# Designing a minibinder for an Enterococcus nucleotidase

The target is a nucleotidase from Enterococcus.

Target sequence: MEIIAIDIDGTLTGNELECQLYSKWLGRKIKPSELTDYDVTKVLGMTKEFEKLKWLENAFYFYKNVEIDEIATKKIMEIASGYDHVIIMTKRFGWSSTVTSEWLDTHNIRYDKLVCTNEYSKMLFLDAYGITGIVEDNPYLTREIKNCRKGIKTYLVERPYNSVDDCDVYIKGSF

Starting binder sequence: MKMQEAIRERGGKKIEVIAVTGTEEEIAAKEADLKRKGKSPLYTALTILMLIIDRILSANLPQ

Computed backbone of the complex, before any changes:
Amino acid sequence: MEIIAIDIDGTLTGNELECQLYSKWLGRKIKPSELTDYDVTKVLGMTKEFEKLKWLENAFYFYKNVEIDEIATKKIMEIASGYDHVIIMTKRFGWSSTVTSEWLDTHNIRYDKLVCTNEYSKMLFLDAYGITGIVEDNPYLTREIKNCRKGIKTYLVERPYNSVDDCDVYIKGSF
Amino acid sequence: MKMQEAIRERGGKKIEVIAVTGTEEEIAAKEADLKRKGKSPLYTALTILMLIIDRILSANLPQ
Repeated sequence: MEIIAIDIDGTLTGNELECQLYSKWLGRKIKPSELTDYDVTKVLGMTKEFEKLKWLENAFYFYKNVEIDEIATKKIMEIASGYDHVIIMTKRFGWSSTVTSEWLDTHNIRYDKLVCTNEYSKMLFLDAYGITGIVEDNPYLTREIKNCRKGIKTYLVERPYNSVDDCDVYIKGSF
Repeated sequence: MKMQEAIRERGGKKIEVIAVTGTEEEIAAKEADLKRKGKSPLYTALTILMLIIDRILSANLPQ
């Protein structure tokens, strides 16, 4: 049985709304190309406390309104068609499950299960759900999986903060 | 970890939705972990508050 886990933010979504929010918070224009570290506090001049507070304030708005990455999503759905089961696995807050499932429905994403991990590491769920493939934008997670879970095929959507060296399969995105 | 499950229907297909919540013990352990890792008191307080709020809201979300 082949089971694929698919991330939402930065994977099925682009970086446009994210950067609009960063631009508003920092008072200057932030472009997606400036996001050269997955941890944006290393490149954008904000503290981790500021970032956390701003995301707490804006999470619902973002989850409801974030744009789909059509290029990445088309390829991801093609990849997922080769798997027996599709799990959307996101670190989004647990309370977000309704707005998140509505977003997935609006964008016609095909899936069998949605797991909102509430910021818990996805590593905790890989064995429990029998994951055999994972689609991400997070290079730290795919590196960890390559080191510790060699039976899981890693797919990474190309973003300014990751590289082809961080995964088994590199997917073109729309940024 | 606790998990809330719900079934959502779309196009005649049932989709399982799982929201992970932290127990009180897990939230306390997270607080201790953040302090051990040298995170600031403000960062720690915001993280713990978020987890408490999420536990309350997730327990009461309609399915």

All structures and outcomes here are computed by a structure prediction model, not measured, and real binding may differ.

## The binder's second helix and the loop before it

Trial 1. What happens on changing threonine 47 to aspartate in the binder's second helix?

Prediction: The variant is expected to bind more weakly than the starting design, which remains the baseline. Thr47 only grazes target Lys52, and with aspartate the binder cannot be placed reliably. A nearby lysine may not repay the cost of drawing a carboxylate away from water.

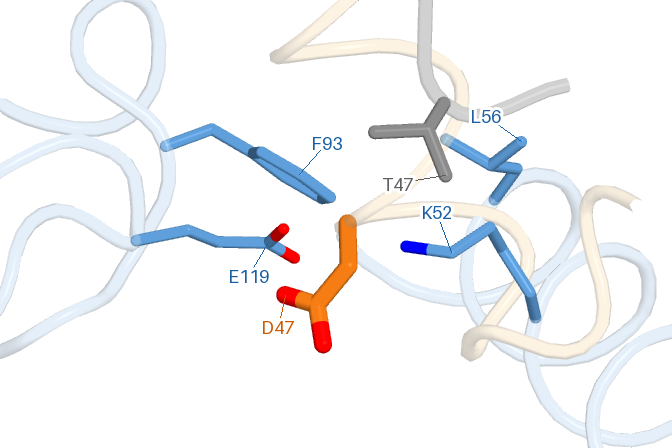
Threonine 47 to aspartate, overlaid on the baseline pose, with the old side chain gray, the new one orange, and target Lys52, Leu56, Phe93 and Glu119 blue. Dashes in these pictures mark polar contacts in a single prediction; the description keeps to bonds found in a majority of the models.

Trial 2. How does serine 40 to asparagine fare in the loop before that helix?

Prediction: The replacement is predicted to be deleterious. Ser40 hydrogen bonds to target Glu49, whereas the variant's docking is uncertain. Asparagine can also donate a hydrogen bond, but its longer reach may not suit this spacing.

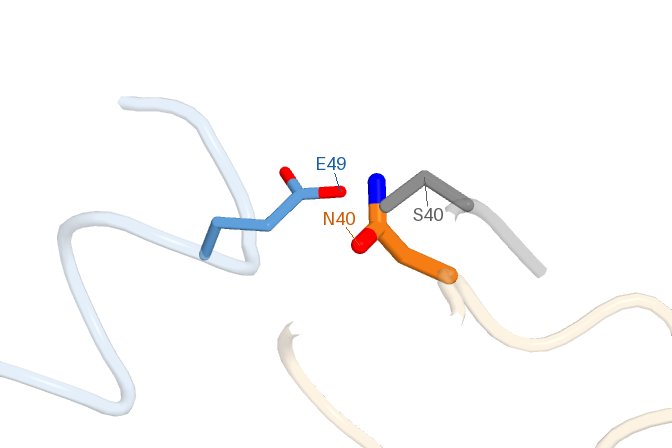
Serine 40 to asparagine, overlaid on the baseline pose beside target Glu49.

Trial 3. What follows from changing aspartate 54 to alanine in the second helix?

Prediction: Modelled binding is reduced. Asp54 hydrogen bonds to the target backbone at Gly94 and Trp95 and to target Asn118, while resting against the latter two. Alanine's methyl group can make none of these bonds, which probably explains why no dependable complex emerges.

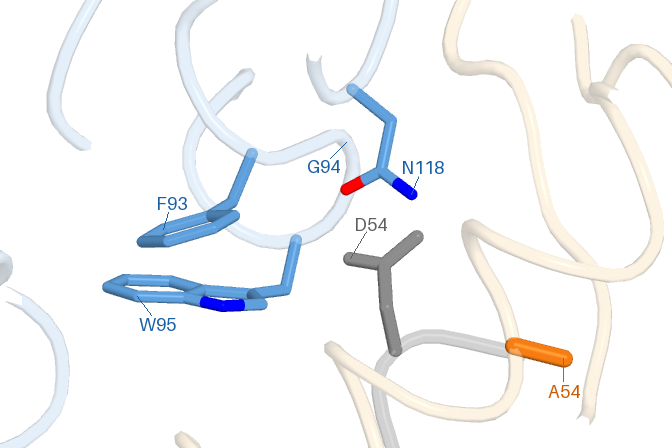
Aspartate 54 to alanine, with target Phe93, Gly94, Trp95 and Asn118.

## Around the target's aromatic and helical surfaces

Trial 4. What if methionine 3 to phenylalanine, in the first strand, is paired with serine 40 to arginine?

Prediction: The pair is predicted to be damaging. In the baseline, Met3 lies against target Phe125 and Ser40 bonds to target Glu49. Both new side chains are bulkier and either could disturb the fit, but the variant's position is too uncertain to show how.

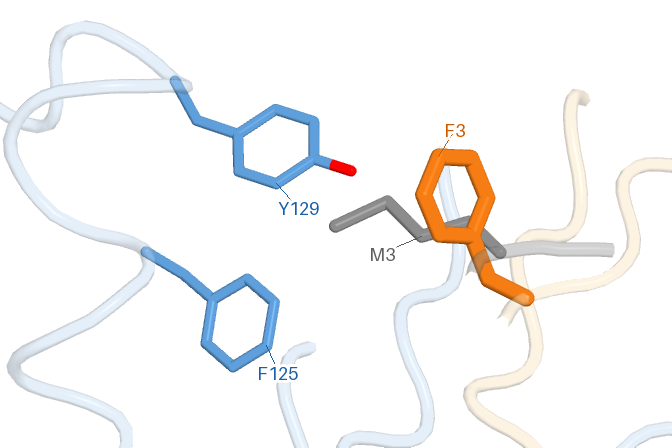
Methionine 3 to phenylalanine, with target Phe125 and Tyr129.

Trial 5. What does glutamate 26 to methionine do in the first helix?

Prediction: The replacement is predicted to be roughly neutral and is not kept. Met26 settles against target Tyr120, which glutamate only brushed, and binder Leu51 reaches that ring too. However, binder Met1 leaves it, binder Asp54 loses its bond to target Gly94 and its packing with Trp95, and binder Lys39 nears the like charge of target Lys48. Gains and losses seem to cancel.

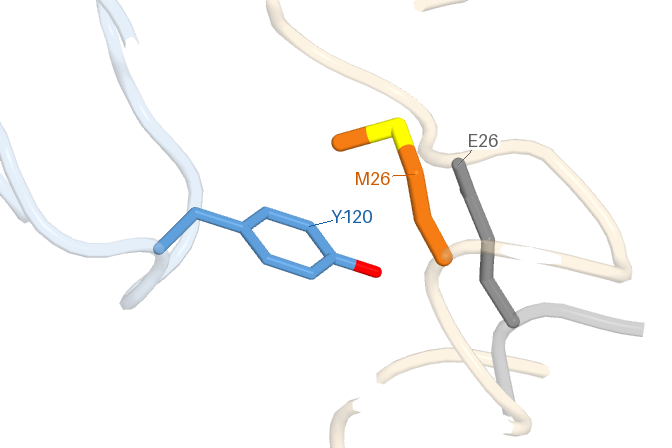
Glutamate 26 to methionine, beside target Tyr120.

Trial 6. How does the second helix respond to methionine 50 to isoleucine?

Prediction: Computed binding is reduced. Met50 nestles against target Leu56, Phe93 and Glu119, while the variant finds no convincing placement. Isoleucine is also hydrophobic, but it is shorter and branches near the backbone, so it may fail to span the same surface.

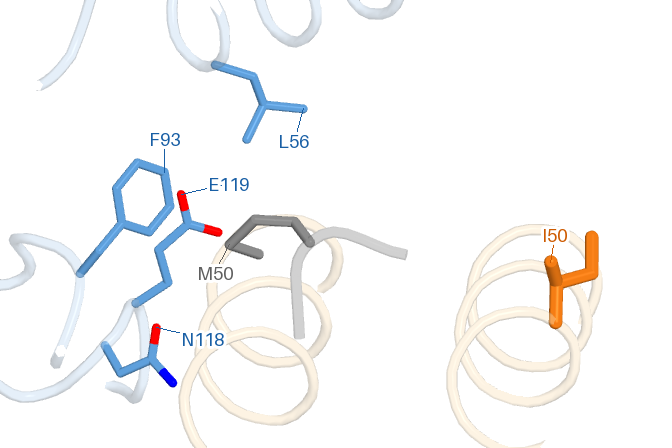
Methionine 50 to isoleucine, overlaid on the baseline pose with target Leu56, Phe93, Asn118 and Glu119.

Trial 7. One helical turn away, what is the effect of leucine 46 to arginine?

Prediction: Weaker binding is expected. Leu46 leans on target Lys52, whose long hydrocarbon stem can partner a nonpolar group. Arginine would bring a positive charge near the lysine's own, a plausible cost, although the variant's contacts cannot be assigned with confidence.

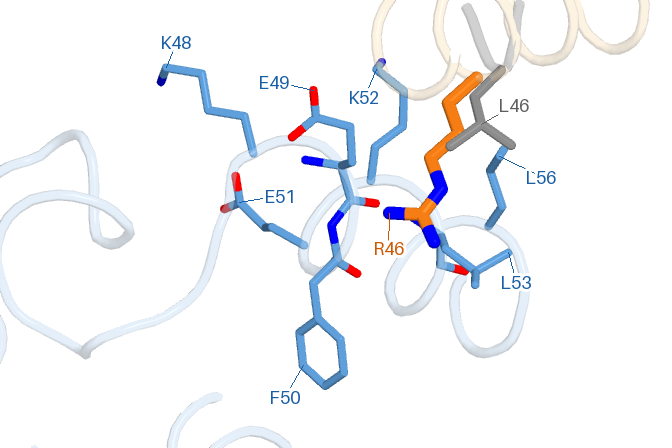
Leucine 46 to arginine, overlaid on the baseline pose near target Glu49, Lys52, Leu53 and Leu56.

## The pairing strand and the region around target Tyr120

Trial 8. What comes of alanine 19 to tryptophan in the binder's second strand?

Prediction: Modelled binding is improved, and this variant becomes the baseline. Like alanine, Trp19 sits against target Gly94, while elsewhere binder Met50 loses contact with target Glu119. A broad ring may cover more of the surface beside a glycine, but the contacts alone do not explain the gain.

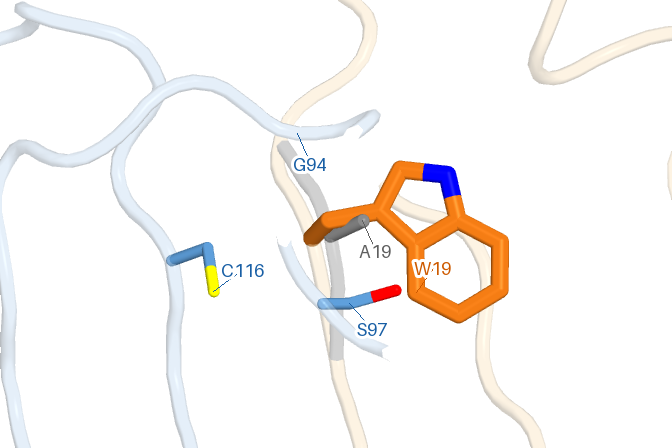
Alanine 19 to tryptophan, with target Gly94, Ser97 and Cys116.

Trial 9. Next door, how does valine 20 to isoleucine fare?

Prediction: It is predicted to be severely damaging. Val20 uses its backbone to hydrogen bond with target Cys116 and Asn118, and it fits against target Thr117, Tyr120 and Phe125. With just one more carbon, the binder has no well-defined position. The space may be so snug that extra bulk pries the paired strands apart.

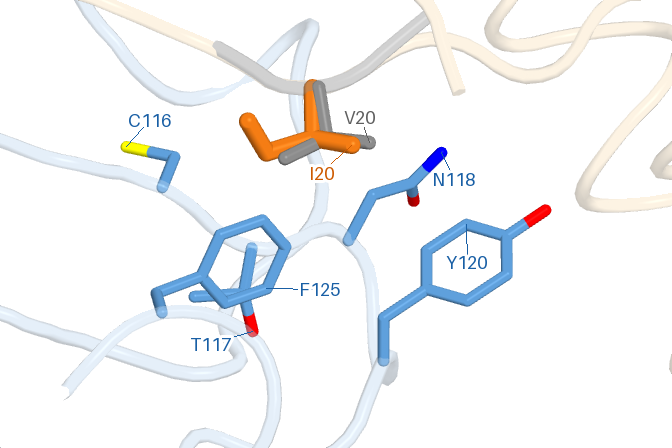
Valine 20 to isoleucine, with target Cys116, Thr117, Asn118, Tyr120 and Phe125.

Trial 10. What happens when lysine 30 to leucine, in the first helix, joins tyrosine 43 to glutamate, in the second?

Prediction: This variant is expected to bind far more weakly. Lys30 bonds to the backbone of target Glu119 and touches Tyr120, while binder Tyr43 lies across target Lys48, Glu49 and Lys52. The replacements remove a hydrogen bond donor and an aromatic surface, and no trustworthy complex results. Either loss, or both, could be responsible.

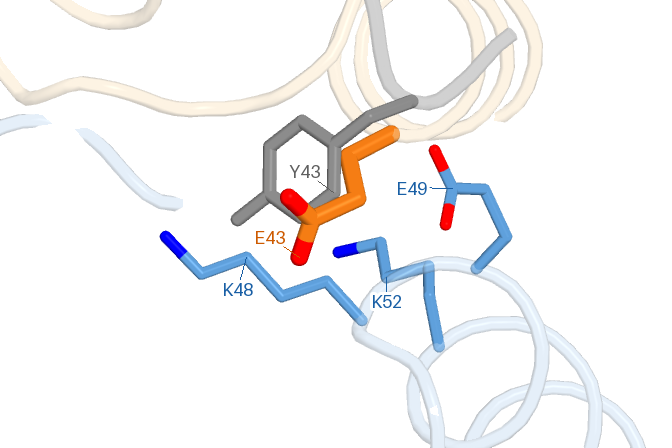
Tyrosine 43 to glutamate, with target Lys48, Glu49 and Lys52.

Trial 11. What is the effect of isoleucine 27 to valine in the first helix?

Prediction: The replacement is predicted to be deleterious. Ile27 makes only glancing contact with target Tyr120, too little to explain the outcome, and the variant's placement is unclear. Perhaps the lost carbon helps support the binder's own fold.

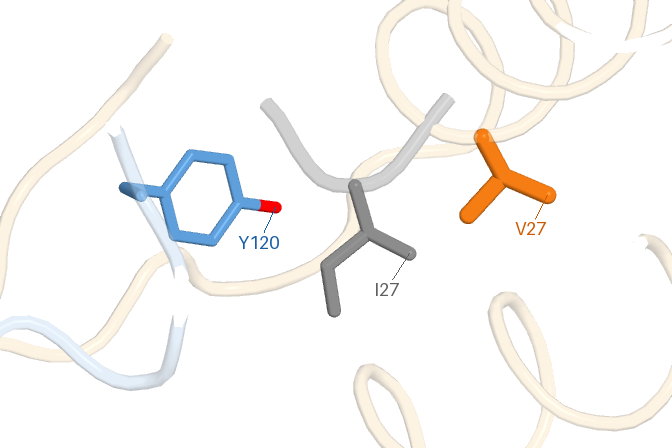
Isoleucine 27 to valine, near target Tyr120.

Trial 12. What does glycine 22 to methionine do in the loop after the second strand?

Prediction: Computed binding is greatly improved, and Met22 joins Trp19 in the baseline. Glycine scarcely reaches target Tyr120, whereas methionine lies against it, a pairing that suits a flexible, sulfur-containing chain. Binder Lys30 also gains a salt bridge to target Glu119, and binder Met50 and Asp54 gain contact with target Lys52 and Phe93, respectively. Although binder Met3 leaves target Phe125, the benefit may extend well beyond the loop.

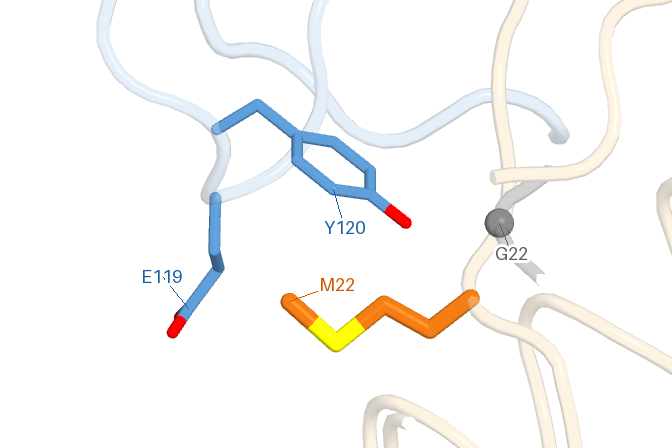
Glycine 22 to methionine, with target Glu119 and Tyr120.

## Across the binder's helices and strands

Trial 13. What results from glutamate 5 to lysine, in the first strand, together with leucine 51 to asparagine, in the second helix?

Prediction: The pair is predicted to be advantageous, and both enter the baseline. Position 51 trades packing against target Phe93 for a hydrogen bond to target Glu119, and binder Glu16 loses its packing with target Lys113. Position 5 has no lasting target contact in either form. The new bond is a tempting explanation, but the charge reversal could also contribute.

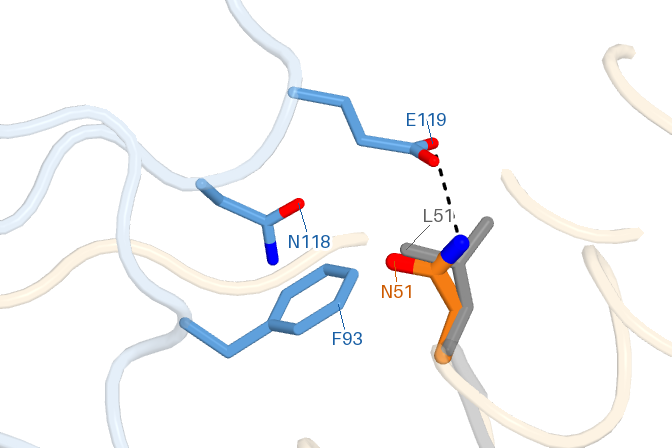
Leucine 51 to asparagine, with target Phe93, Asn118 and Glu119.

Trial 14. How does arginine 8 to glutamine, in the first strand, fare alongside aspartate 54 to tyrosine?

Prediction: Modelled binding is sharply reduced. Arg8 only skims target Thr98 and Ser101, but binder Asp54 bonds to target Gly94, Trp95 and Asn118. The variant cannot be docked with confidence. Tyrosine, like alanine earlier, probably cannot stand in for the compact carboxylate, though the replacement at position 8 may share the blame.

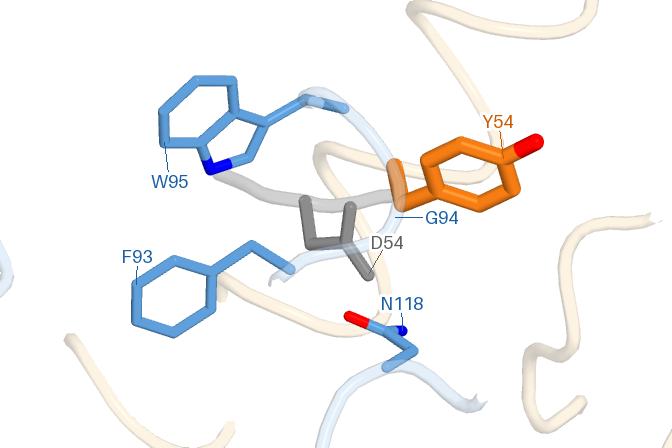
Aspartate 54 to tyrosine, with target Phe93, Gly94, Trp95 and Asn118.

Trial 15. What about aspartate 33 to glutamate in the first helix?

Prediction: Expected binding is essentially unchanged, and the baseline keeps Asp33. Neither side chain holds a steady contact with the target, and the charge is the same, so the interface presumably feels little difference.

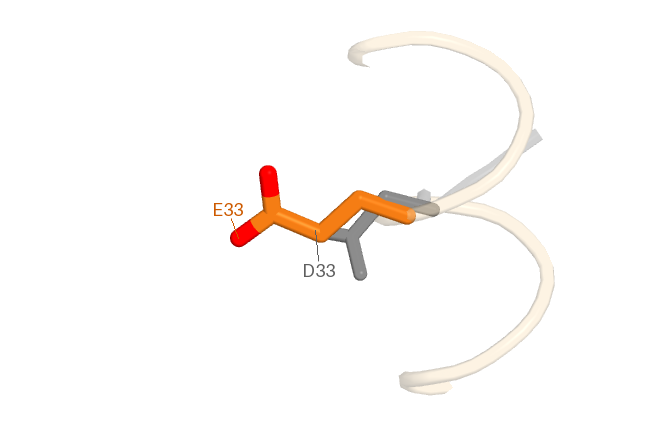
Aspartate 33 to glutamate, with no target residue close enough to draw.

Trial 16. What follows from leucine 46 to asparagine in the second helix?

Prediction: The replacement is predicted to be strongly deleterious. In this baseline Leu46 meets target Glu49, Lys52 and Leu53, and asparagine retains only Leu53. Binder Leu42, Tyr43 and Met50 also lose touch with target Glu49, Lys48 and Phe93, respectively, although binder Met3 regains target Phe125. Together with the arginine trial, this suggests that a nonpolar residue here seats the surrounding helix.

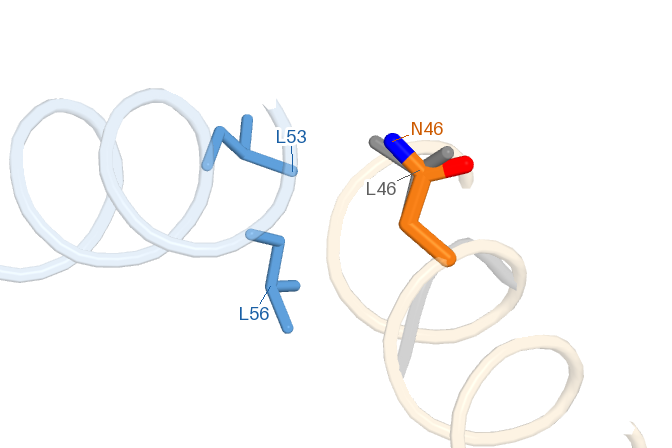
Leucine 46 to asparagine, with the baseline binder overlaid on the new pose beside target Leu53 and Leu56.

Trial 17. What if tryptophan 19 to alanine and asparagine 51 to leucine restore two starting residues?

Prediction: The variant is expected to bind more weakly, so the baseline stands. Trp19 touches target Gly94 and Ser97, but alanine reaches only Gly94. Leu51 gives up the hydrogen bond to target Glu119 and merely brushes that region, while binder Val20 gains packing with target Cys116. The result agrees with the earlier gains without separating the two positions.

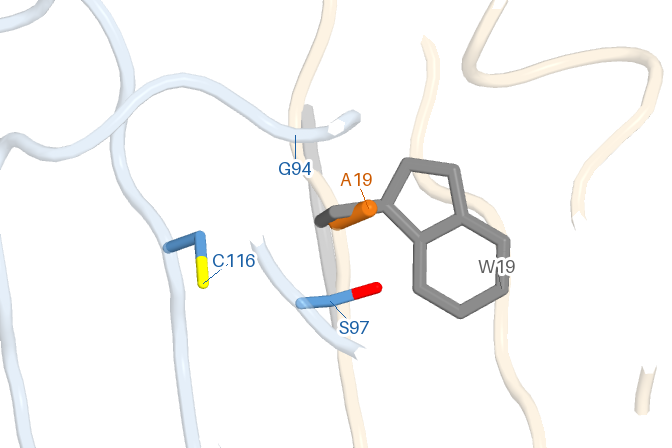
Tryptophan 19 to alanine, with target Gly94, Ser97 and Cys116.

Trial 18. What does arginine 8 to tyrosine do in the first strand?

Prediction: Computed binding is greatly reduced. Arg8 has only faint contact with target Thr98 and Ser101, yet the variant lacks a reliable binding arrangement. The contacts do not explain so large an effect. Both replacements tried here remove a positive charge, which might matter to the binder's fold or to longer-range attraction.

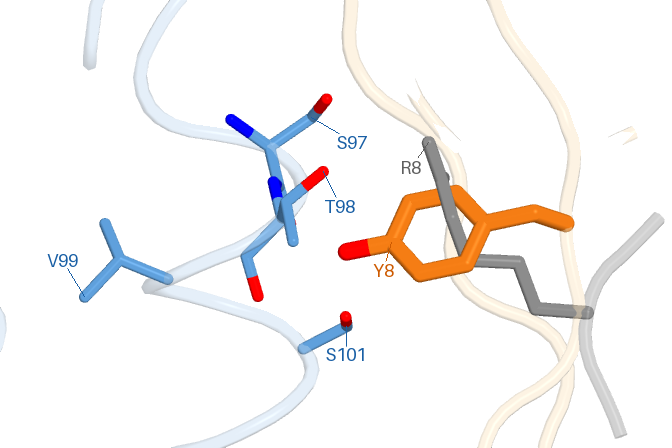
Arginine 8 to tyrosine, overlaid on the baseline pose with target Ser97, Thr98, Val99 and Ser101.

## The whole interface

The best design is the baseline set in trial 13, predicted to bind much more tightly than the start. It carries glutamate 5 to lysine, alanine 19 to tryptophan, glycine 22 to methionine and leucine 51 to asparagine, and its interface is modelled with confidence.

Final binder sequence: MKMQKAIRERGGKKIEVIWVTMTEEEIAAKEADLKRKGKSPLYTALTILMNIIDRILSANLPQ

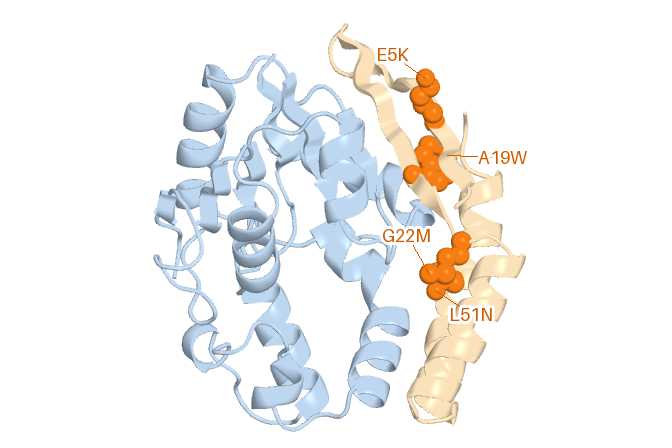
The final complex, with the target pale blue, the binder pale orange and the side chains that differ from the start as orange spheres.

The predictions favor a binder that pairs a strand with the target and lays a helix against the neighboring surface. Binder Glu16, Ile18 and Val20 make backbone hydrogen bonds along target Asp112, Leu114 and Cys116. Salt bridges from binder Lys13 and Glu16 to target Asp112 and Lys113 accompany them, though no trial tests these. The favored side chains along this stretch are a large aromatic at 19, a compact valine at 20 and a flexible hydrophobe at 22 that reaches target Tyr120.

Along the second helix, the predictions favor nonpolar Leu46 and long, unbranched Met50, which join aromatic Tyr43 against the target helix from Lys48 to Leu56. Small polar residues flank them: binder Ser40 bonds to target Glu49, and binder Asp54 to target Gly94, Trp95 and Asn118. Binder Asn51 adds a bond to target Glu119, although neither it nor Tyr43 is tested alone.

The predictions argue against charged or polar residues at binder position 46, aspartate at 47, isoleucine at 50, extra bulk at 20 or 40, and removal of the carboxylate at 54. They also favor keeping binder Arg8 and Ile27, a reminder that a residue with little target contact is not necessarily free to change.